Q: The site on this target is awkward chemically: acidic side chains surround small nonpolar patches and one exposed aromatic ring. A binder must answer the charge without giving up the greasy contacts. The target is an HPt domain-containing protein from Streptomyces acidiscabies, and the binder is a 69-residue minibinder.
Target sequence: MYGSMPTPECRVLADGLANARPQDFAERFRQAVTDDFGAVAQLHQLLEAASEWCRAHGDRGSAAELDAVAGRLTDLGEELHLVGDRVQAALARSLTDANGAGPAPALPPPSSPAVTAVAHRSR
Starting design: VRRVSEEEAERRAREYERRARREGLSRNDAMHLAYIVRQAFRRGMSPEEARERFLEALERLKREQRRAQ

Folding the sequences together gives this model.
Amino acid sequence: MYGSMPTPECRVLADGLANARPQDFAERFRQAVTDDFGAVAQLHQLLEAASEWCRAHGDRGSAAELDAVAGRLTDLGEELHLVGDRVQAALARSLTDANGAGPAPALPPPSSPAVTAVAHRSR
Amino acid sequence: VRRVSEEEAERRAREYERRARREGLSRNDAMHLAYIVRQAFRRGMSPEEARERFLEALERLKREQRRAQ
Repeated sequence: MYGSMPTPECRVLADGLANARPQDFAERFRQAVTDDFGAVAQLHQLLEAASEWCRAHGDRGSAAELDAVAGRLTDLGEELHLVGDRVQAALARSLTDANGAGPAPALPPPSSPAVTAVAHRSR
Repeated sequence: VRRVSEEEAERRAREYERRARREGLSRNDAMHLAYIVRQAFRRGMSPEEARERFLEALERLKREQRRAQ
């Protein structure tokens, strides 16, 4: 049943991304969008199937157009993959800053410990 | 950054496509597995990592094919 997406899944996936915890977002993004069976790959497979249909029915011009669009889609998919990587890297930096092995919590007891520590840690 | 040349990635992807066809996958699914392999190499995966992704996707597609029957 590959290449056949049941109609309800895009809304569910989008909702899952919107509600993701920060530590879960990058993985959900990869699974939904850039992974082997994510949205980009599925659209690519649909374009290949459409191209083959055109070719089988004598329309080599449309087949070539679909192949060219599939190529551009691949490039966009890799751009999206890099965005996912940057999101993951930004989270890793944020967690490192928040867990700061830097200055001791010698500051006055925390009324707002995490936010204050992060802001002053950059010193 | 690529670990293997684009030419080598293409050669390996075609070999995997032929293997997928021999294992009973449709032409379209075999082409998709080749796409997955090209994607893996473009993302800088080693031949070993690309093979693992191919095998995982191959088994998933075989299961889906059996369910559709």
How does the starting design meet that problem?

A: Mostly with its second helix. The binder's Arg27, Arg42 and Arg43 form salt bridges with the target's Glu52, Asp75 and Glu78 respectively, while Tyr35 lies against the target's Ala41, His44 and Thr74. Ile36 touches the target's Asp36, and His32 hydrogen-bonds to that residue's backbone. On helix 3, Arg53 pairs with Asp35 and Asp36, and Ala57, Arg60 and Leu61 cover the ring of Phe37. All of this is computed: the structures are models, and each variant's effect on binding is judged by a model's scoring of the interface, not by experiment.

Q: Take R27K, Y35F, R43K and L61F together. What is the effect on affinity?

A: Predicted affinity decreases by a large margin, so the starting design remains the working design. Lys27 keeps the salt bridge to the target's Glu52, Phe35 keeps all of Tyr35's neighbors, and Phe61 still covers Phe37. The clearer change is at 43, where lysine keeps the hydrogen bond to the backbone of Thr34 and the contact with His81 but loses the salt bridge to Glu78. That loss may contribute, though four substitutions arrive together and none can be singled out.

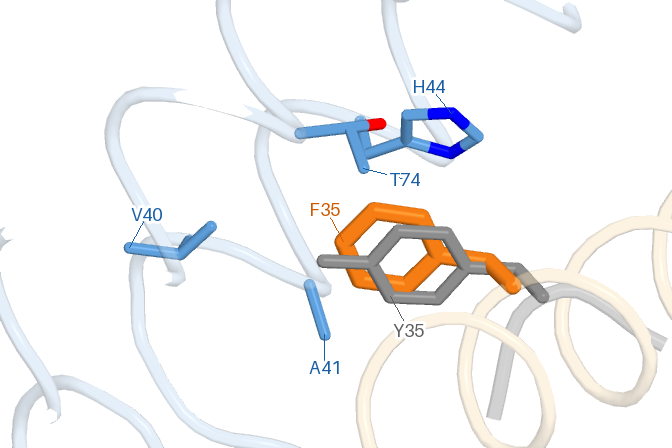
Y35F beside the target's Val40, Ala41, His44 and Thr74, with the old side chain gray, the new one orange and the target's residues blue. Only one of the repeated predictions is pictured each time, with dashes for its possible hydrogen bonds; some don't hold up in repeat predictions, and the text doesn't count them.

Q: Will R27A with I36F let the binder engage the target more strongly?

A: No, far less strongly, by prediction; the working design is unchanged. Arg27 had its salt bridge with the target's Glu52, which alanine cannot make, and Ile36 sat against Asp36. The variant has no reliable modelled placement, so its new contacts can't be read. One inference is that phenylalanine is too bulky for the place Ile36 fills, but the pair isn't separated.

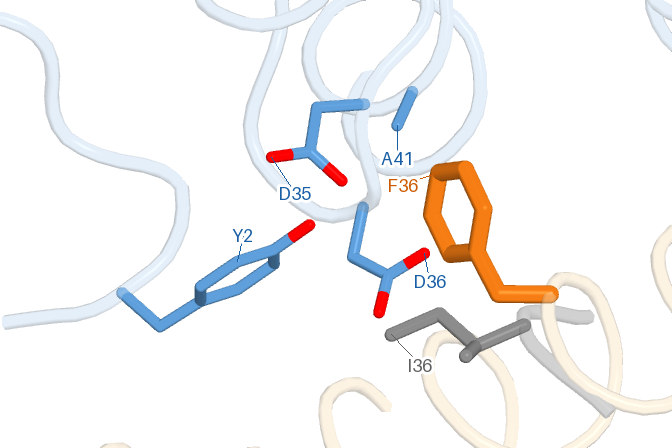
I36F, laid onto the earlier design's pose, near the target's Tyr2, Asp35, Asp36 and Ala41.

Q: N28I, R42V, R43Y and A57S: keep or toss, binding-wise?

A: Toss; binding is predicted to worsen greatly. In the working design, Asn28 hydrogen-bonds to the target's Gln45, Arg42 pairs with Asp75, Arg43 pairs with Glu78, and Ala57 rests on Phe37. The model finds no dependable pose for the variant. Its likeliest weakness is the removal of two positive charges from a strongly acidic stretch, though N28I and A57S may matter too.

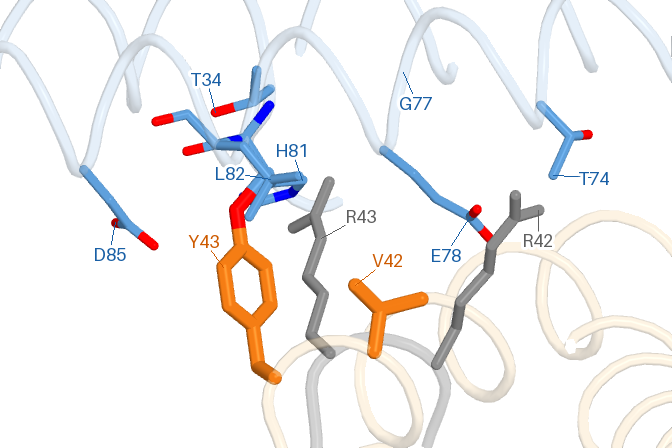
R43Y and R42V near the target's Thr34, Thr74, Gly77, Glu78, His81, Leu82 and Asp85.

Q: Were the binder to carry L61E and E64Y, how would it fare relative to the working design?

A: Likely far worse, so the working design stays put. Both positions are on helix 3. Leu61 covers the target's Phe37, while Glu64 has no lasting contact with the target. The variant's pose can't be trusted, but a plausible reason is that a charged glutamate is a poor partner for an aromatic ring that leucine had been covering. What Tyr64 adds or costs is unknown.

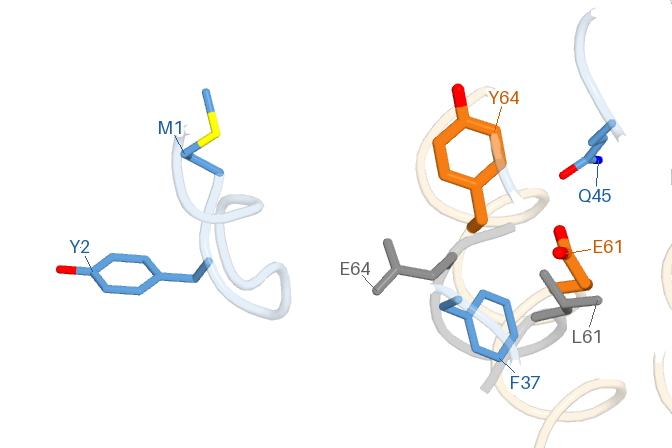
L61E and E64Y near the target's Met1, Tyr2, Phe37 and Gln45.

Q: What do R53E and R60N do to affinity?

A: It decreases sharply, according to the prediction, and neither substitution is carried forward. Arg53 makes salt bridges with the target's Asp35 and Asp36; Arg60, farther along helix 3, lies against Phe37. With glutamate at 53, negative would face negative, and that repulsion probably hurts. Asn60 is also shorter than arginine, and without a firm pose the two effects can't be divided.

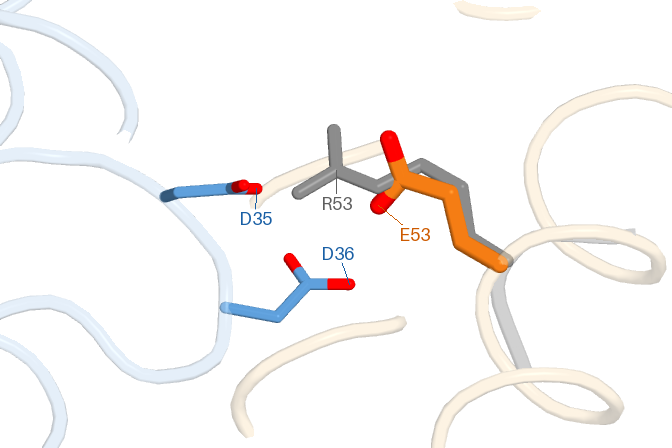
R53E, laid onto the earlier design's pose, facing the target's Asp35 and Asp36.

Q: Will M31A and Q39M, both on helix 2, let the binder engage the target more strongly?

A: Yes, more strongly, by prediction, and this variant becomes the working design. Ala31 gives up most of Met31's contact with the target's Glu48. Gln39 had only marginal contact, whereas Met39 lies against Thr74, Gly77, Glu78 and His81. A flexible nonpolar side chain probably suits that surface better than an amide. Still, the substitutions came as a pair, and nearby contacts of His32, Arg42 and Arg43 also rearrange.

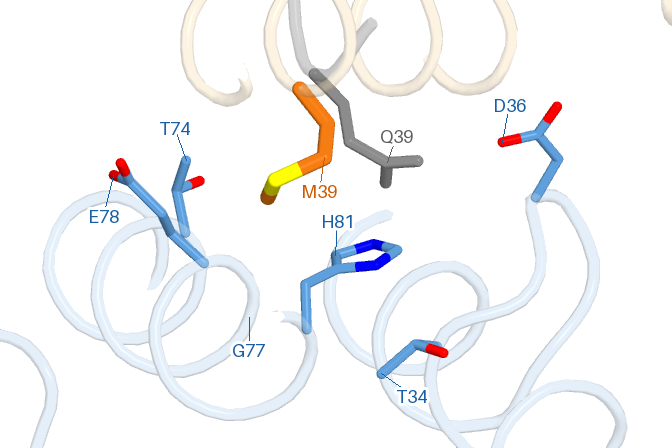
Q39M near the target's Thr34, Asp36, Thr74, Gly77, Glu78 and His81.

Q: On that new working design, R38K and A57G: keep or toss?

A: Keep; binding is predicted to improve, and both substitutions go forward. The contacts don't explain why. Lys38 has the same light contact with the target's His44 and Thr74 that Arg38 had, and the positive charge is retained. Gly57, on helix 3, touches Phe37 less than Ala57 did. The gain belongs to the pair, with no way to assign it.

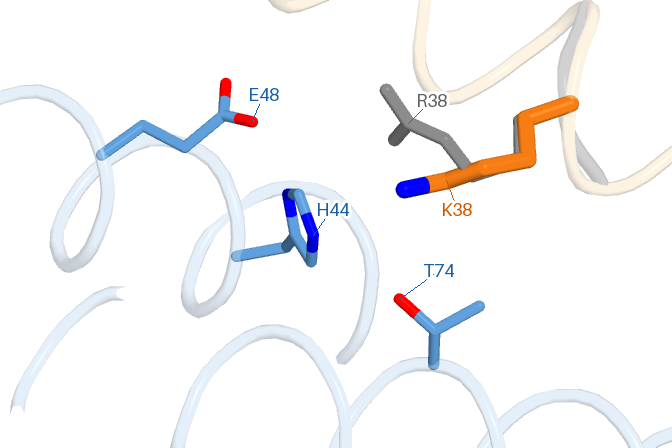
R38K near the target's His44, Glu48 and Thr74.

Q: Suppose the binder carries M39Q, R42I, R53P and R60L. How does it compare with the working design?

A: It is likely far worse, and the working design holds. M39Q restores the starting glutamine and gives up methionine's contacts along Thr74, Gly77, Glu78 and His81. R42I removes the charge that pairs with the target's Asp75 and Glu78, and R53P removes the one that pairs with Asp36. Arg60 had been resting on Phe37. No credible pose emerges; proline within helix 3 may disrupt the helix itself, but the blame can't be divided.

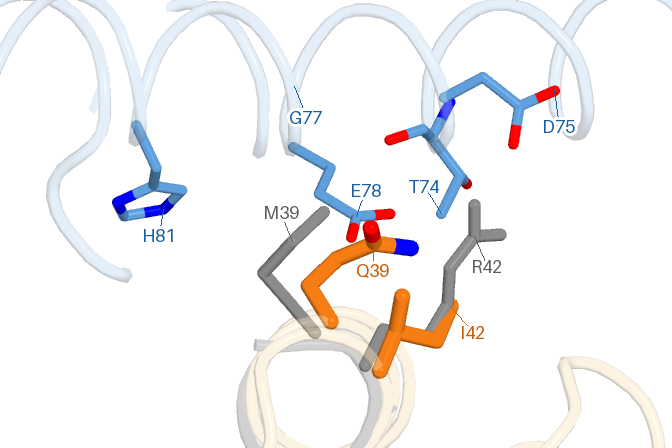
M39Q and R42I, laid onto the earlier design's pose, near the target's Thr74, Asp75, Gly77, Glu78 and His81.

Q: What is the effect of I36D and K38R on affinity?

A: A large predicted decrease; neither is adopted. Ile36 in the binder touches the target's Asp36 and Phe37. An aspartate there would set a negative charge near the target's own Asp36, and repulsion is a reasonable suspect. K38R merely restores the starting residue at a lightly used position. The model offers no trustworthy pose to test that reading.

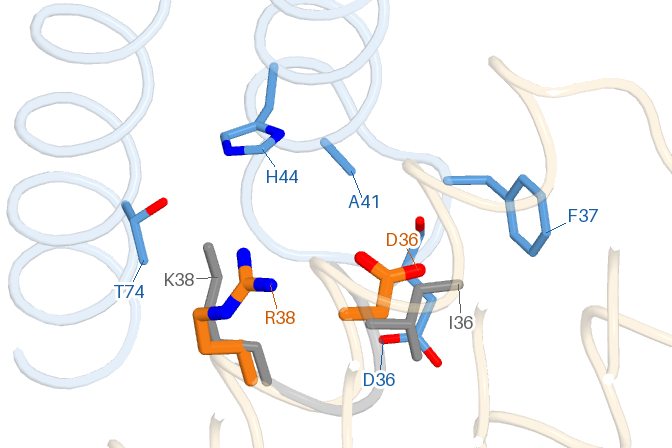
I36D and K38R, laid onto the earlier design's pose, near the target's Asp36, Phe37, Ala41, His44 and Thr74.

Q: Will I36Q with M39I let the binder engage more strongly?

A: No, far less strongly, the model predicts, so Ile36 and Met39 remain. Here the new contacts are readable. Gln36 gains a hydrogen bond to the backbone of the target's Asp36 but loses Phe37. Ile39 only grazes Thr74 and Glu78, and Met39's contacts with Gly77 and His81 are gone. Isoleucine is nonpolar too, so the shorter side chain's reduced reach may be what costs. The whole pose also shifts, which blurs the cause.

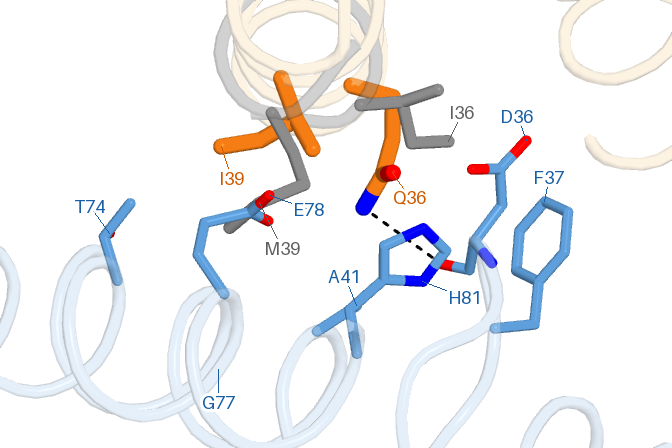
M39I and I36Q near the target's Asp36, Phe37, Ala41, Thr74, Gly77, Glu78 and His81.

Q: M39R and G57A: keep or toss?

A: Toss; binding is predicted to worsen, though less drastically than in the variants that fail badly. Arg39 finds polar partners: a salt bridge with the target's Asp36 and hydrogen bonds to the backbone of Thr34 and Asp35. It keeps Glu78 but loses Met39's contacts with Thr74, Gly77 and His81. Ala57 regains Phe37. The new polar contacts apparently don't repay the lost nonpolar ones, but the pose shifts and G57A may share the cost.

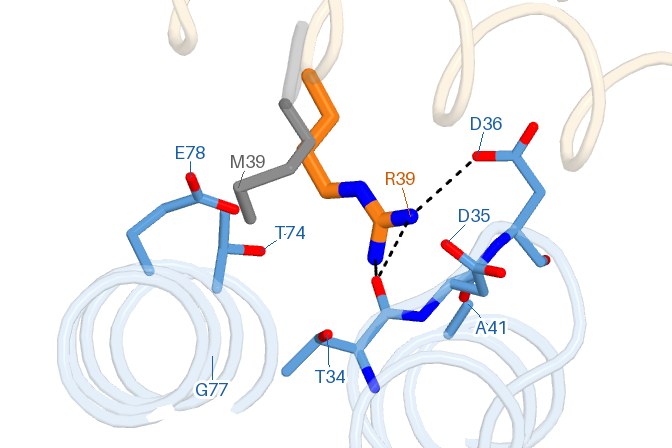
M39R near the target's Thr34, Asp35, Asp36, Ala41, Thr74, Gly77 and Glu78.

Q: Were the binder to carry R27K, N28P, R43F and R60E, how would it fare?

A: Likely much worse than the working design, which is retained. Arg27 pairs with the target's Glu52, the backbone of Asn28 hydrogen-bonds to Gln45, Arg43 hydrogen-bonds to His81, and Arg60 lies on Phe37. The modelled pose is too uncertain to show what survives. Proline has no backbone N–H to give and tends to break helices, so N28P is a likely problem in helix 2, without being proven the only one.

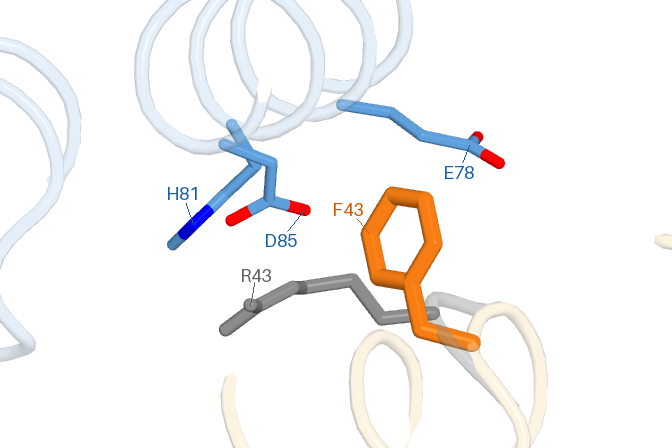
R43F, laid onto the earlier design's pose, near the target's Glu78, His81 and Asp85.

Q: How do H32F and I36L affect affinity?

A: Predicted affinity falls steeply, and both original residues stay. His32 hydrogen-bonds to the backbone of the target's Asp36 and to Gln45. Phe32 still touches Phe37 and Gln45, and adds Ala41, but it can't make those side-chain hydrogen bonds; that is the probable cost. Leu36 keeps Asp36 but loses Phe37. The pose moves as well, so I36L may also contribute.

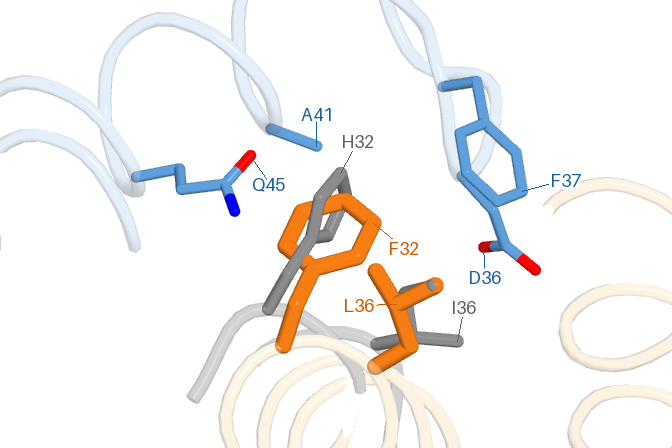
H32F and I36L near the target's Asp36, Phe37, Ala41 and Gln45.

Q: Will M39Q, R42L, G57L and R60K together let the binder engage more strongly?

A: No, far less strongly, by prediction. The working design relies on Met39 along Thr74, Gly77, Glu78 and His81, and on Arg42's salt bridges with the target's Asp75 and Glu78. Leucine at 42 has no charge to offer those acids, which is the most direct inference. Leu57 is also far larger than the glycine it replaces, while Lys60 keeps its charge. With no dependable pose, the shares remain unknown.

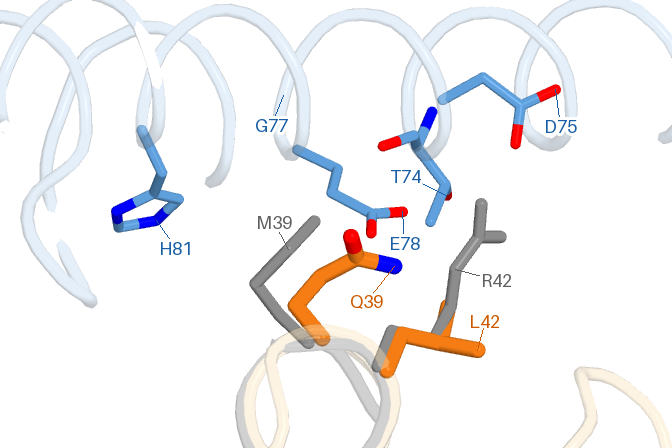
M39Q and R42L, laid onto the earlier design's pose, near the target's Thr74, Asp75, Gly77, Glu78 and His81.

Q: R42E and R43L, neighbors on helix 2: keep or toss?

A: Toss; the prediction is a severe loss of binding. Arg42 bridges to the target's Asp75 and Glu78, and Arg43 hydrogen-bonds to His81. Glu42 would turn attraction into repulsion, a likely reason for the drop. Leu43 also gives up a polar contact. The variant's own contacts can't be read with confidence, so the two remain entangled.

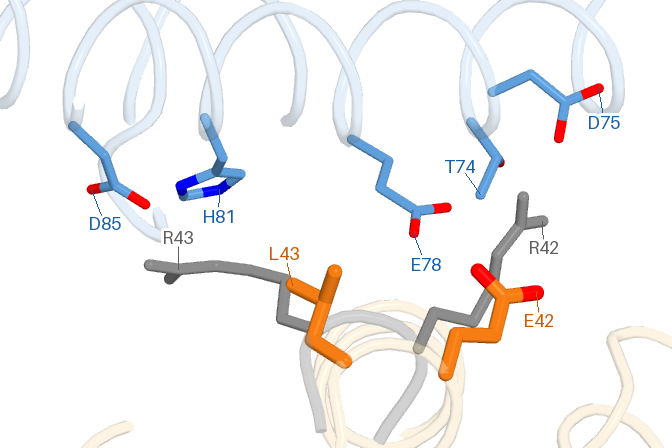
R43L and R42E, laid onto the earlier design's pose, near the target's Thr74, Asp75, Glu78, His81 and Asp85.

Q: Suppose the arginines become lysines at two positions, R43K and R53K. How would the binder compare?

A: Likely far worse than the working design, even though both charges are kept. Lys53 still makes the salt bridge with the target's Asp36. Lys43 stays against His81 but loses the hydrogen bond, and the backbone hydrogen bond from Asn28 to Gln45 disappears too. The lost bond at 43 may matter, but these contacts hardly account for so large a drop.

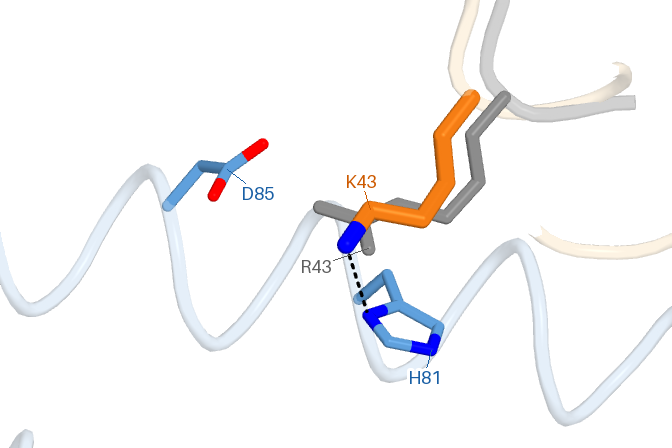
R43K near the target's His81 and Asp85.

Q: What do E6P, R14A, R27Y and N28M do to affinity?

A: Predicted affinity increases, and all four substitutions enter the working design. On helix 1, Glu6 had sat close to the target's Asp75; Pro6 removes that like charge, which may relieve repulsion. Arg14 had no lasting contact, and neither does Ala14. On helix 2, Tyr27 gives up the salt bridge and only grazes Glu52, while Met28 keeps the backbone hydrogen bond to Gln45 and now reaches Ala49. Phe54 gains Phe37 as Ile36 and Arg60 lose it. Which substitution helps most is unresolved.

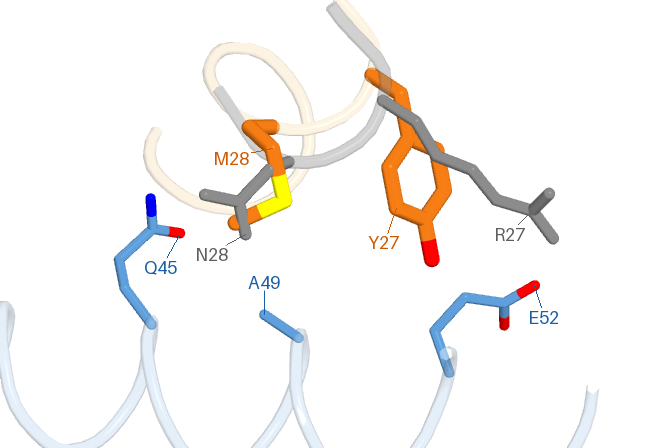
N28M and R27Y near the target's Gln45, Ala49 and Glu52.

Q: Will M28H, Y35Q, I36G and R43L let this working design engage more strongly?

A: No, far less strongly, according to the prediction. Met28 touches the target's Ala49, Tyr35 covers Ala41, His44 and Thr74, Ile36 meets Asp36, and Arg43 pairs with Asp85 and hydrogen-bonds to His81. Replacing tyrosine with glutamine and isoleucine with glycine strips away much nonpolar surface, a probable cause. The pose is unreliable, and M28H and R43L may add to the damage.

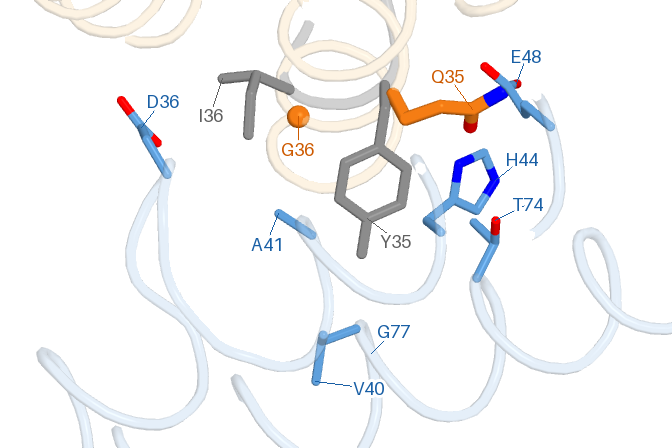
Y35Q and I36G, laid onto the earlier design's pose, near the target's Asp36, Val40, Ala41, His44, Glu48, Thr74 and Gly77.

Q: F54H and L58F, both on helix 3: keep or toss?

A: Toss; binding is predicted to worsen greatly. The contacts don't explain it. His54 still touches the target's Phe37, adds Tyr2 and Asp36, and hydrogen-bonds to Asp36. Phe58 keeps Phe37 and adds Met1. On paper the interface looks richer, yet it ranks far lower, a reminder that more contacts need not mean stronger predicted binding.

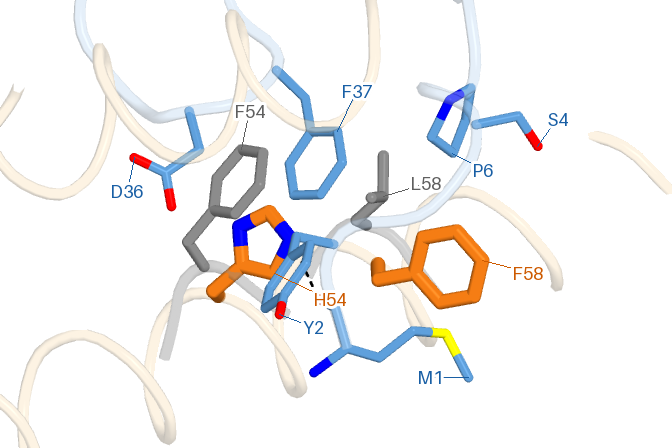
F54H and L58F, with the old binder laid onto the new pose, near the target's Met1, Tyr2, Ser4, Pro6, Asp36 and Phe37.

Q: Which design stands at the end, and how does it compare with the start?

A: The one carrying E6P, R14A, R27Y, N28M, M31A, R38K, Q39M and A57G. It is predicted to bind far better than the starting design, though whether it binds at all is untested.
Final design: VRRVSPEEAERRAAEYERRARREGLSYMDAAHLAYIVKMAFRRGMSPEEARERFLEGLERLKREQRRAQ

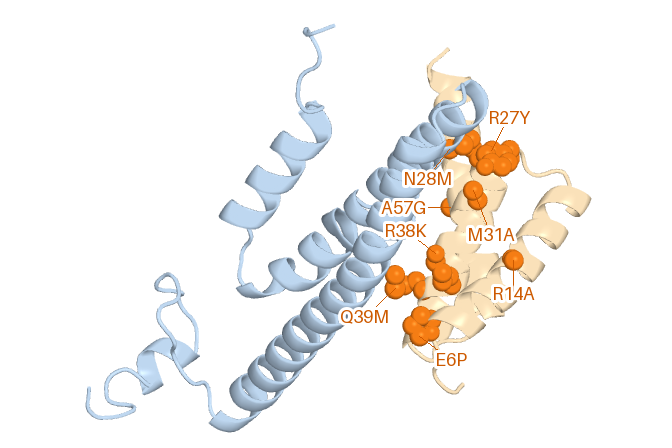
The whole final complex, with the target pale blue, the binder pale orange and the side chains that differ from the start shown as orange spheres.

Q: So what does this target want from a binder?

A: The predictions favor a second helix that mixes positive charge with nonpolar reach. Position 42 wants arginine for the target's Asp75 and Glu78: valine, isoleucine, leucine and glutamate all appear in variants that fail badly. Position 43 also favors arginine, which meets His81 and Asp85; even lysine does poorly there, always alongside other substitutions. Position 39 favors methionine along Thr74, Gly77, Glu78 and His81, over glutamine, isoleucine or arginine.

Keep Tyr35 against Ala41, His44 and Thr74, Ile36 at the target's Asp36, and His32 for its hydrogen bonds to Asp36 and Gln45. No replacement tried at these positions helps, though each came with company. Positions 27 and 28 are more permissive: tyrosine and methionine are accepted there, in a variant that improves as a whole.

On helix 3, the target's Phe37 wants nonpolar cover from Phe54, Leu58 and Leu61, and a small residue at 57 is compatible with that. Avoid acidic side chains facing the target's acids, and be wary of proline inside helices 2 and 3. Most of these lessons come from combined substitutions, so they are best treated as leads to test one at a time.